# Engineering a nanobody against a bacterial cupin protein

The target was a cupin domain-containing protein from *Ensifer adhaerens*, possibly a single domain of it.

Target sequence: MEMIRLQGREAGPADNLWLGVSTIEPGGGTTLDASASEKFYVVLTGEVIVSNGSEEVALHRWDSCRFAPGESRALRNGSSEAAMILLAMPLSPSPAAPPKT

Starting nanobody: QVQLVESGGGLVQSGDSLRLSCTASGRFSDINESGWYRQAPGKRRELVADIYDTGRTNYADSVKGRFTISRDNTKDTVYLQMNSLKPEDTAVYYCNAFIFSTENYYWGKGTQVTVSS

This is the structural model for those sequences.
Amino acid sequence: MEMIRLQGREAGPADNLWLGVSTIEPGGGTTLDASASEKFYVVLTGEVIVSNGSEEVALHRWDSCRFAPGESRALRNGSSEAAMILLAMPLSPSPAAPPKT
Amino acid sequence: QVQLVESGGGLVQSGDSLRLSCTASGRFSDINESGWYRQAPGKRRELVADIYDTGRTNYADSVKGRFTISRDNTKDTVYLQMNSLKPEDTAVYYCNAFIFSTENYYWGKGTQVTVSS
């Protein structure tokens, strides 16, 4: 799984959020993990199975989902083709508390 | 599971230097973004400096010219060189990293820096 940042951070100026696109190979994905920041995903091509540890949903082109701050997230490409998924996150890290690890 | 461990904090006098280190445990070879934040008692956590895999850096105005962030990819380590320390630099310093392969931000537990006058 590889990501390219499209907007914000090292990819240019932004006030509120950044955008990245990840390519997920067949059988690829993430572990089940949580971010202190909100995440939005949009599937651009292929199929991505998303999970919060309790539920799974298969998402396809133009399907989207949101993960709340602290909500567990796993991505998996269970298909035989590469998938592409857009990630949007806020630029500001959470100001609330020391992170959990 | 990714963990970040900060080190190098301590008690120093005004005008002294310290070098903080942030080292990843586990698999950490694809850091996109890493940074140092600080939080003084009763204050919000603020960005001190960050550095990207492109080599681009940013600094808070309050530390420009005094602090330098750098990274050593061969050691999976990010450094904060803090020169000309002032009492107002007293805080817990936290490192973070965004990792491409997990698409997540990770935080260390923090290291205390105390600057006496």

The site spanned strands and loops of the target. It combined hydrophobic side chains (M3, W18, L87, M89), a charged cluster (R5, R9, E10), polar groups (S22, K39, Y41, R73) and the D33–S35 loop segment. All structures and binding effects described here were computed, not measured.

Each mutant was compared with the reference, the best design up to that point, beginning with the starting nanobody. All substitutions were in the nanobody.

## 1. D53E and S101T

With D53E in CDR2 and S101T in CDR3, predicted binding was essentially unchanged. D53 had lain near the like-charged target residue E10, whereas E53 made no persistent contact. Serine and threonine at 101 both only grazed target M1, G29 and T30. Removing the apparent repulsion brought no net gain in this pair, and neither substitution was kept.

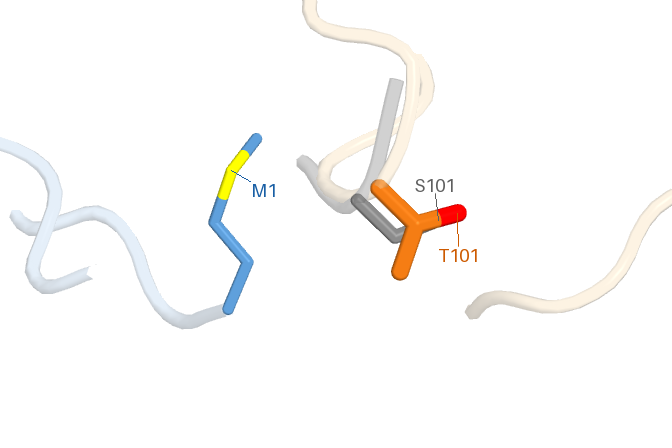
S101T beside target M1, with the old side chain in gray, the new one in orange and the target in blue. Only one of the repeated predictions is pictured each time, with dashes for its possible hydrogen bonds; the text follows the consensus of the predictions, so the two can differ.

## 2. E33S, Y52Q, F98H and F100D

The mutant combining E33S (CDR1), Y52Q (CDR2), F98H and F100D (both CDR3) ranked worse. E33 had formed salt bridges with target R5 and R9, and Y52 had rested against target R9 and E10. Both phenylalanines had touched target M3, with F98 also reaching target W18. The mutant could not be placed reliably, so lost charge pairing and hydrophobic contact were only plausible causes. The reference stood.

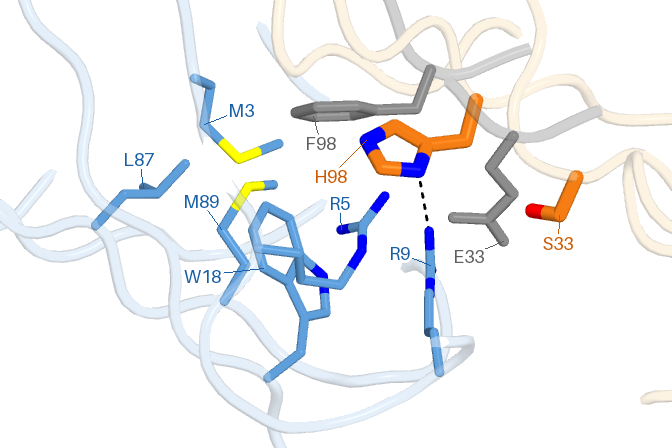
F98H and E33S with target M3, R5, R9 and W18.

## 3. F100Y and T102R

The CDR3 substitutions F100Y and T102R improved predicted binding. Y100 lay against target M3 as phenylalanine had, and R102 retained a hydrogen bond to target R73 through its own backbone, which needs no particular side chain. These unchanged contacts did not explain the gain. Both substitutions entered the reference.

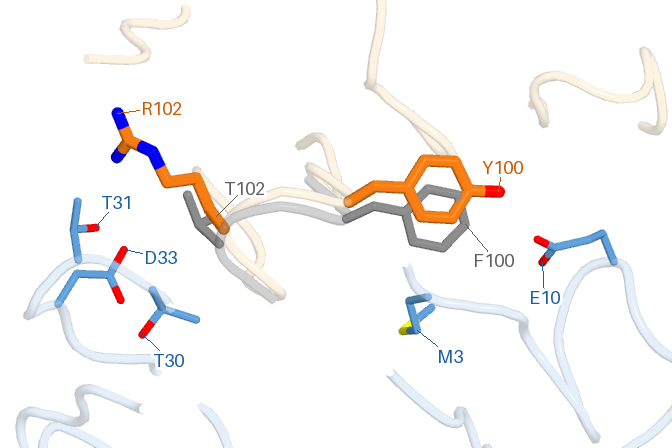
T102R and F100Y with target M3, E10, T30, T31 and D33.

## 4. Y52F and S101A

Pairing Y52F with S101A gave a better predicted binder. Each removed a hydroxyl group: F52 still packed against target R9 and E10, and A101 remained at the fringe of the interface. Elsewhere, nanobody N32 lost its hydrogen bonds to target R5 and E10, and nanobody D53 no longer sat near E10. Evidently neither hydroxyl was essential, although the source of the gain was unclear. This mutant became the reference.

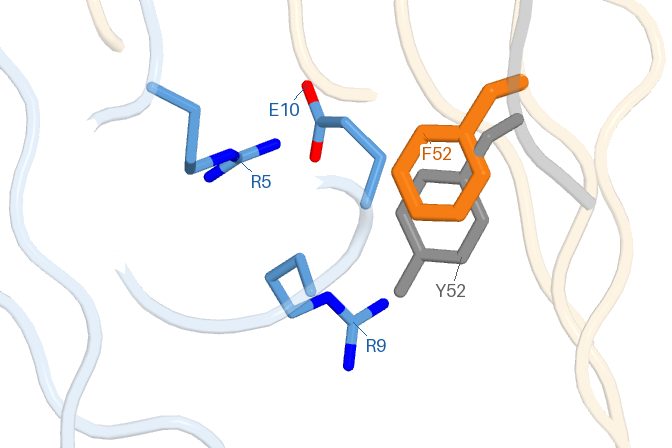
Y52F beside target R5, R9 and E10.

## 5. F52W and Y106G

The mutant carrying F52W and the CDR3 substitution Y106G ranked far lower. F52 had lain against target R9 and E10, and Y106 had hydrogen-bonded to target D33. No dependable complex emerged for comparison. Tryptophan may have been too bulky, or glycine may have loosened CDR3, and neither was carried forward.

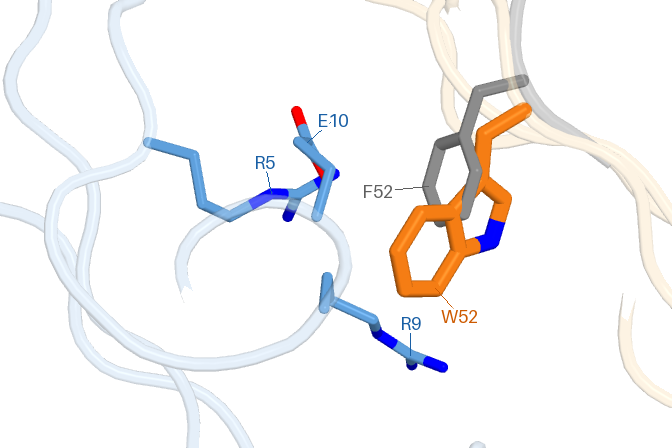
F52W beside target R5, R9 and E10.

## 6. R56I and Y106K

Together, R56I in CDR2 and Y106K reduced predicted binding. I56 still touched target E10 but lacked arginine's hydrogen bond to that residue's backbone. K106 replaced a hydrogen bond to target D33 with a salt bridge, and nanobody R102 gained a hydrogen bond to target T31. The contacts did not single out a cause, but a new salt bridge need not help, since charged groups must shed water to pair. The reference was retained.

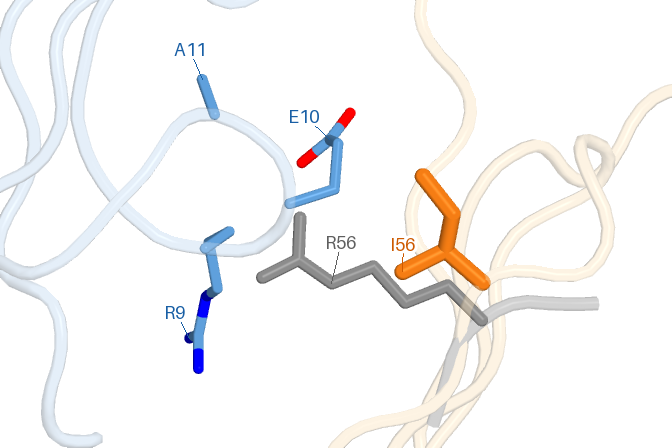
R56I beside target R9, E10 and A11.

## 7. A101R and E103D

The CDR3 pair A101R and E103D was predicted to be damaging. R101, like alanine, hardly reached the target. D103 kept glutamate's hydrogen bonds to target S22, Y41 and K39 and its contact with M1, but no longer touched target M3 or L87. New contacts from nanobody R102 to target T31 and nanobody W107 to target P99 did not compensate. Glutamate's extra methylene group may therefore have supplied useful packing. The pair was discarded.

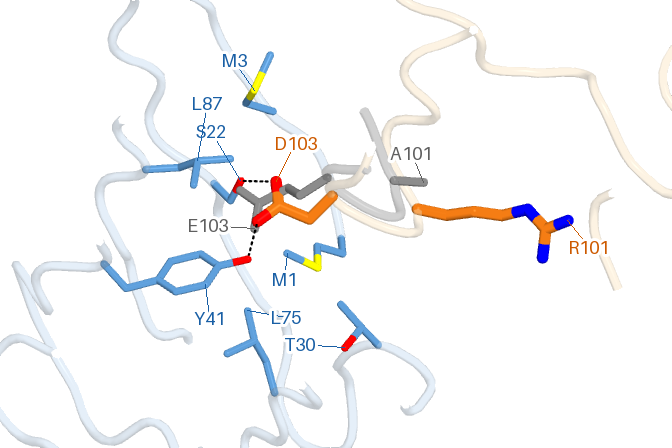
E103D and A101R with target M1, M3, S22, Y41 and L87.

## 8. D50K, F52Y, F98E and Y100I

Predicted binding was greatly reduced by D50K in CDR2 together with F52Y, F98E and Y100I. In the reference, D50 formed a salt bridge with target R9, while Y100 touched target M3 and hydrogen-bonded to target E10. The mutant's position was uncertain, but the old arrangement would have put a positive lysine by target R9 and a carboxylate against hydrophobic M3 and W18. Either mismatch could have contributed, and the reference stood.

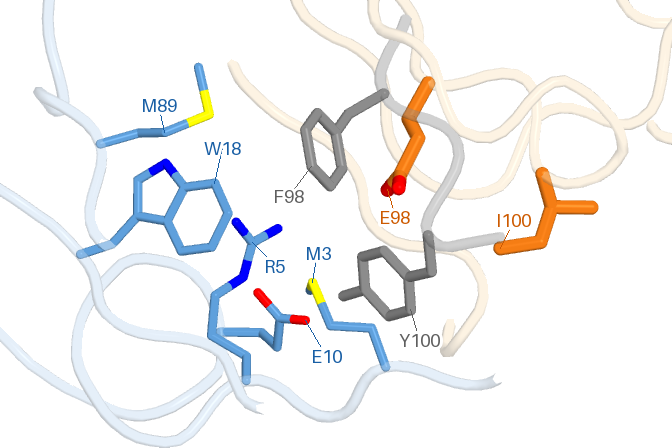
Y100I and F98E overlaid on the reference pose, with target M3, R5, E10, W18 and M89.

## 9. N58L and N104K

The mutant with N58L in CDR2 and N104K in CDR3 ranked higher. N58 had made no lasting contact, whereas L58 packed against target R9, whose long side chain offers a partly nonpolar surface. K104 kept the hydrogen bond to the backbone of target A34, lost contact with target S35, and touched target D33 instead of hydrogen-bonding to it. Nanobody Y106 also lost its bond to D33. The added packing may have outweighed these losses, and both substitutions were adopted.

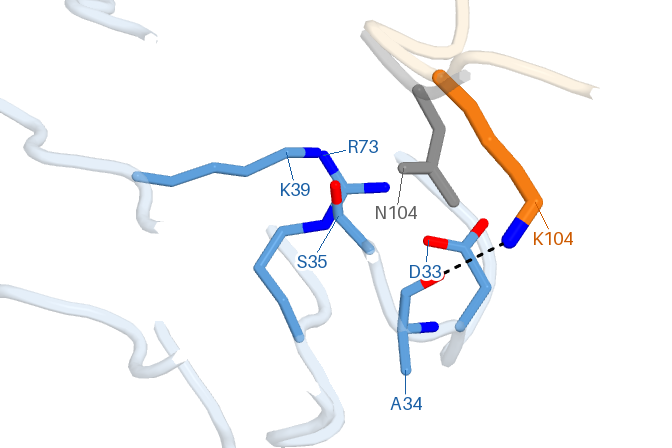
N104K with target D33, A34, S35, K39 and R73.

## 10. L58S and F98W

L58S with F98W produced a much poorer predicted binder. S58 gave up the contact with target R9, while W98 reached target L87 and M89 as well as M3 and W18. Nanobody E103 gained a backbone hydrogen bond to target R73, and K104 a salt bridge with target D33. However, the hydrogen bonds from nanobody Y100 to target E10 and from Y105 to target W18 disappeared. The larger ring may have displaced its neighbours, compounding the loss at 58. Neither substitution was kept.

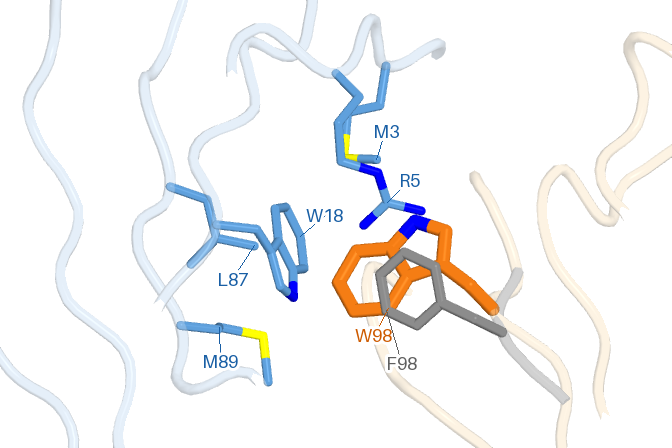
F98W among target M3, R5, W18, L87 and M89.

## 11. F52R, F98V, A101I and K104H

The combination of F52R, F98V, A101I and K104H ranked far worse. With no reliable binding geometry, only the old contacts offered clues. Arginine at 52 would have brought positive charge near target R9, and valine at 98 may have been too short to span target M3 and W18. The reference was unchanged.

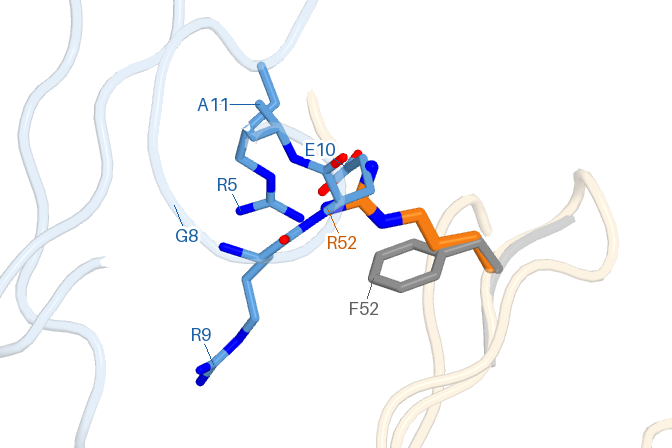
F52R overlaid on the reference pose, with target R5, R9 and E10.

## 12. D50E, R56V, F98I and Y105K

D50E, R56V, F98I and the CDR3 substitution Y105K were jointly predicted to be severely damaging. Y105 had hydrogen-bonded to target W18 and lain against W18 and M89, so F98I and Y105K together stripped aromatic rings from the hydrophobic patch. D50E preserved the charge facing target R9 but altered its reach. The mutant could not be positioned with confidence, leaving the individual effects unresolved, and it was set aside.

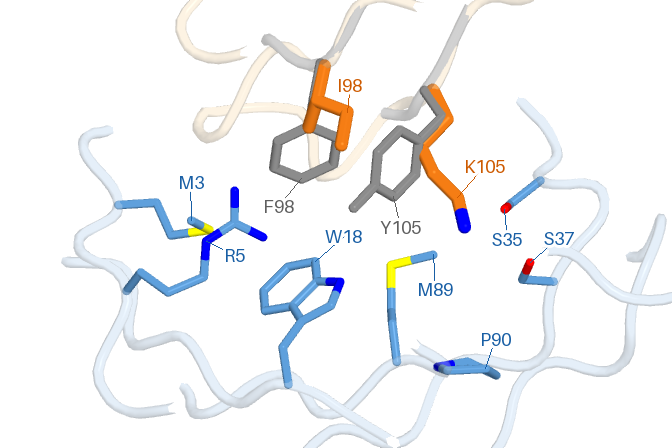
Y105K and F98I overlaid on the reference pose, with target M3, W18 and M89.

## 13. F28T, D53S, R56L and K104M

F28T in CDR1, D53S, R56L and K104M were jointly predicted to be advantageous. Positions 28 and 53 made no persistent target contact before or after. L56 stayed against target E10, and M104 lay along target D33, A34 and S35, each giving up a hydrogen bond to the target's backbone. Nanobody framework residue R45 gained a backbone hydrogen bond to target S92. Nonpolar packing appeared sufficient at 56 and 104, although no substitution could be credited alone. All four entered the reference.

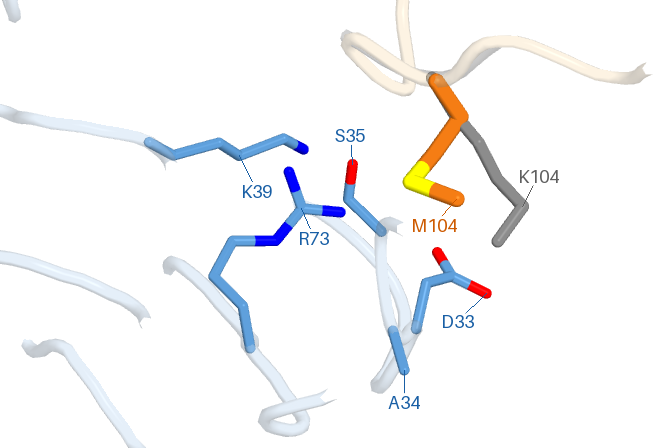
K104M with target D33, A34, S35, K39 and R73.

## 14. D50P and E103Y

With D50P and E103Y, the nanobody ranked far lower. D50 had paired with target R9, while E103 had combined its packing and hydrogen bonds with a salt bridge to target R73. The mutant yielded no trustworthy complex. Losing either carboxylate could have mattered, as could backbone distortion by proline or crowding by tyrosine. The reference was retained.

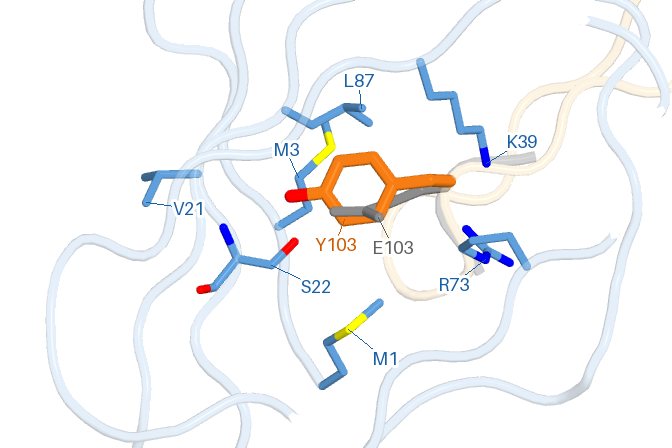
E103Y overlaid on the reference pose, with target M1, M3, S22, K39, R73 and L87.

## 15. E33D and D50Q

E33D and D50Q greatly reduced predicted binding. The shorter D33 of the nanobody kept the salt bridge to target R5, lost that to R9, and lay near the like charge of target E10. Q50 offered target R9 a hydrogen bond in place of a salt bridge, and nanobody L56 lost contact with target E10. R9 was thus deprived of its acidic partners, a likely reason why chemically modest substitutions cost so much. Both were rejected.

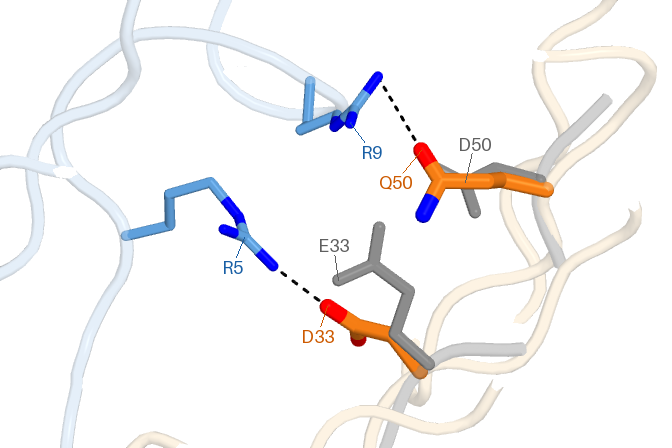
E33D and D50Q with target R5 and R9.

## 16. F98E and Y105I

The mutant bearing F98E and Y105I was a far poorer predicted binder. E98 left target M3 and W18 for salt bridges with target R5 and R9. I105 touched target W18 but lost tyrosine's hydrogen bond to it and the contact with M89. Among other shifts, nanobody E33 came near target E10, and nanobody E103 lost its salt bridge to target R73. New charge pairs apparently could not replace aromatic packing, and the reference stood.

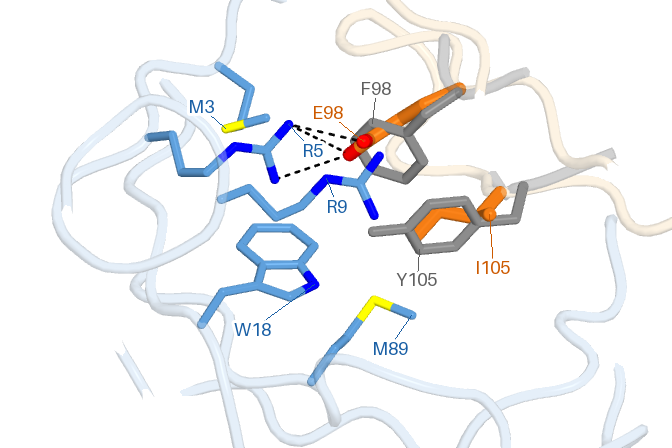
F98E and Y105I with target M3, R5, R9, W18 and M89.

## 17. F52S, L56Y, F98L and Y100G

Combining F52S, L56Y, F98L and Y100G gave a mutant that ranked far worse. F52 and L56 had both rested on target E10, while F98 and Y100 had covered target M3. The new contacts could not be established, but the loss of the rings at 52, 98 and 100 plausibly left these surfaces poorly covered. None of the substitutions was kept.

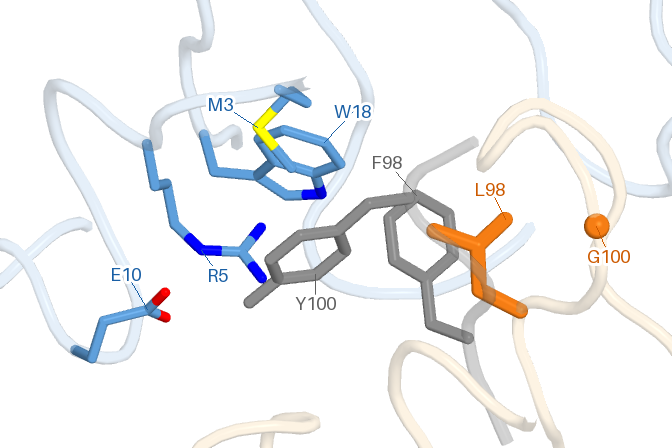
F98L and Y100G with target M3, R5, E10 and W18.

## The resulting design

Mutant 13 was the best design overall. It ranked far higher than the starting nanobody, although its interface was predicted with only moderate confidence. Relative to the start, it carried F28T, Y52F, D53S, R56L, N58L, F100Y, S101A, T102R and N104M.

Final sequence: QVQLVESGGGLVQSGDSLRLSCTASGRTSDINESGWYRQAPGKRRELVADIFSTGLTLYADSVKGRFTISRDNTKDTVYLQMNSLKPEDTAVYYCNAFIYAREMYYWGKGTQVTVSS

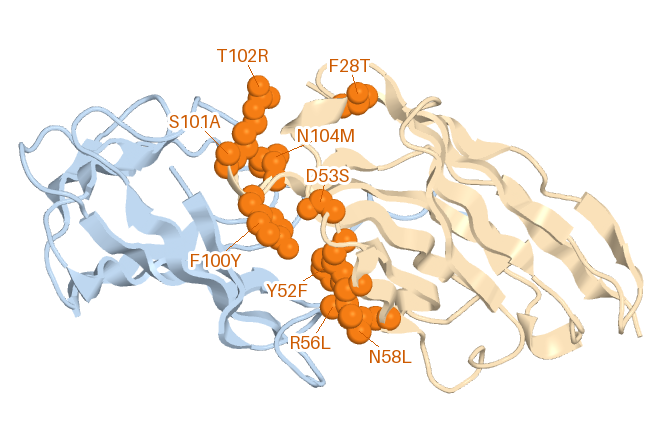
The final complex, with the target in pale blue, the nanobody in pale orange and side chains differing from the start as orange spheres.

## What the predictions favored

Because every mutant combined substitutions, preferences at single positions remained inferences. Over the target's hydrophobic patch of M3, W18 and M89, the predictions favored the nanobody's aromatic F98, Y100 and Y105, with the tyrosines also supplying hydrogen bonds. Every mutant that replaced F98 ranked lower, even with tryptophan.

They also favored acidic side chains of suitable length. Nanobody E33 paired with target R5 and R9, and D50 with target R9. Nanobody E103 reached target S22, Y41 and R73 while packing against nearby hydrophobic residues.

Around these anchors, nonpolar side chains fitted well: nanobody F52, L56 and L58 against target R9 and E10, and M104 along the target's D33–S35 loop. Position 102 bonded through its backbone, while 28, 53 and 101 made little contact.

The predictions disfavored designs that removed or charged the central aromatic rings, enlarged them to tryptophan, replaced Y106, or shortened, neutralized or reversed the acidic anchors, even when new salt bridges formed in exchange.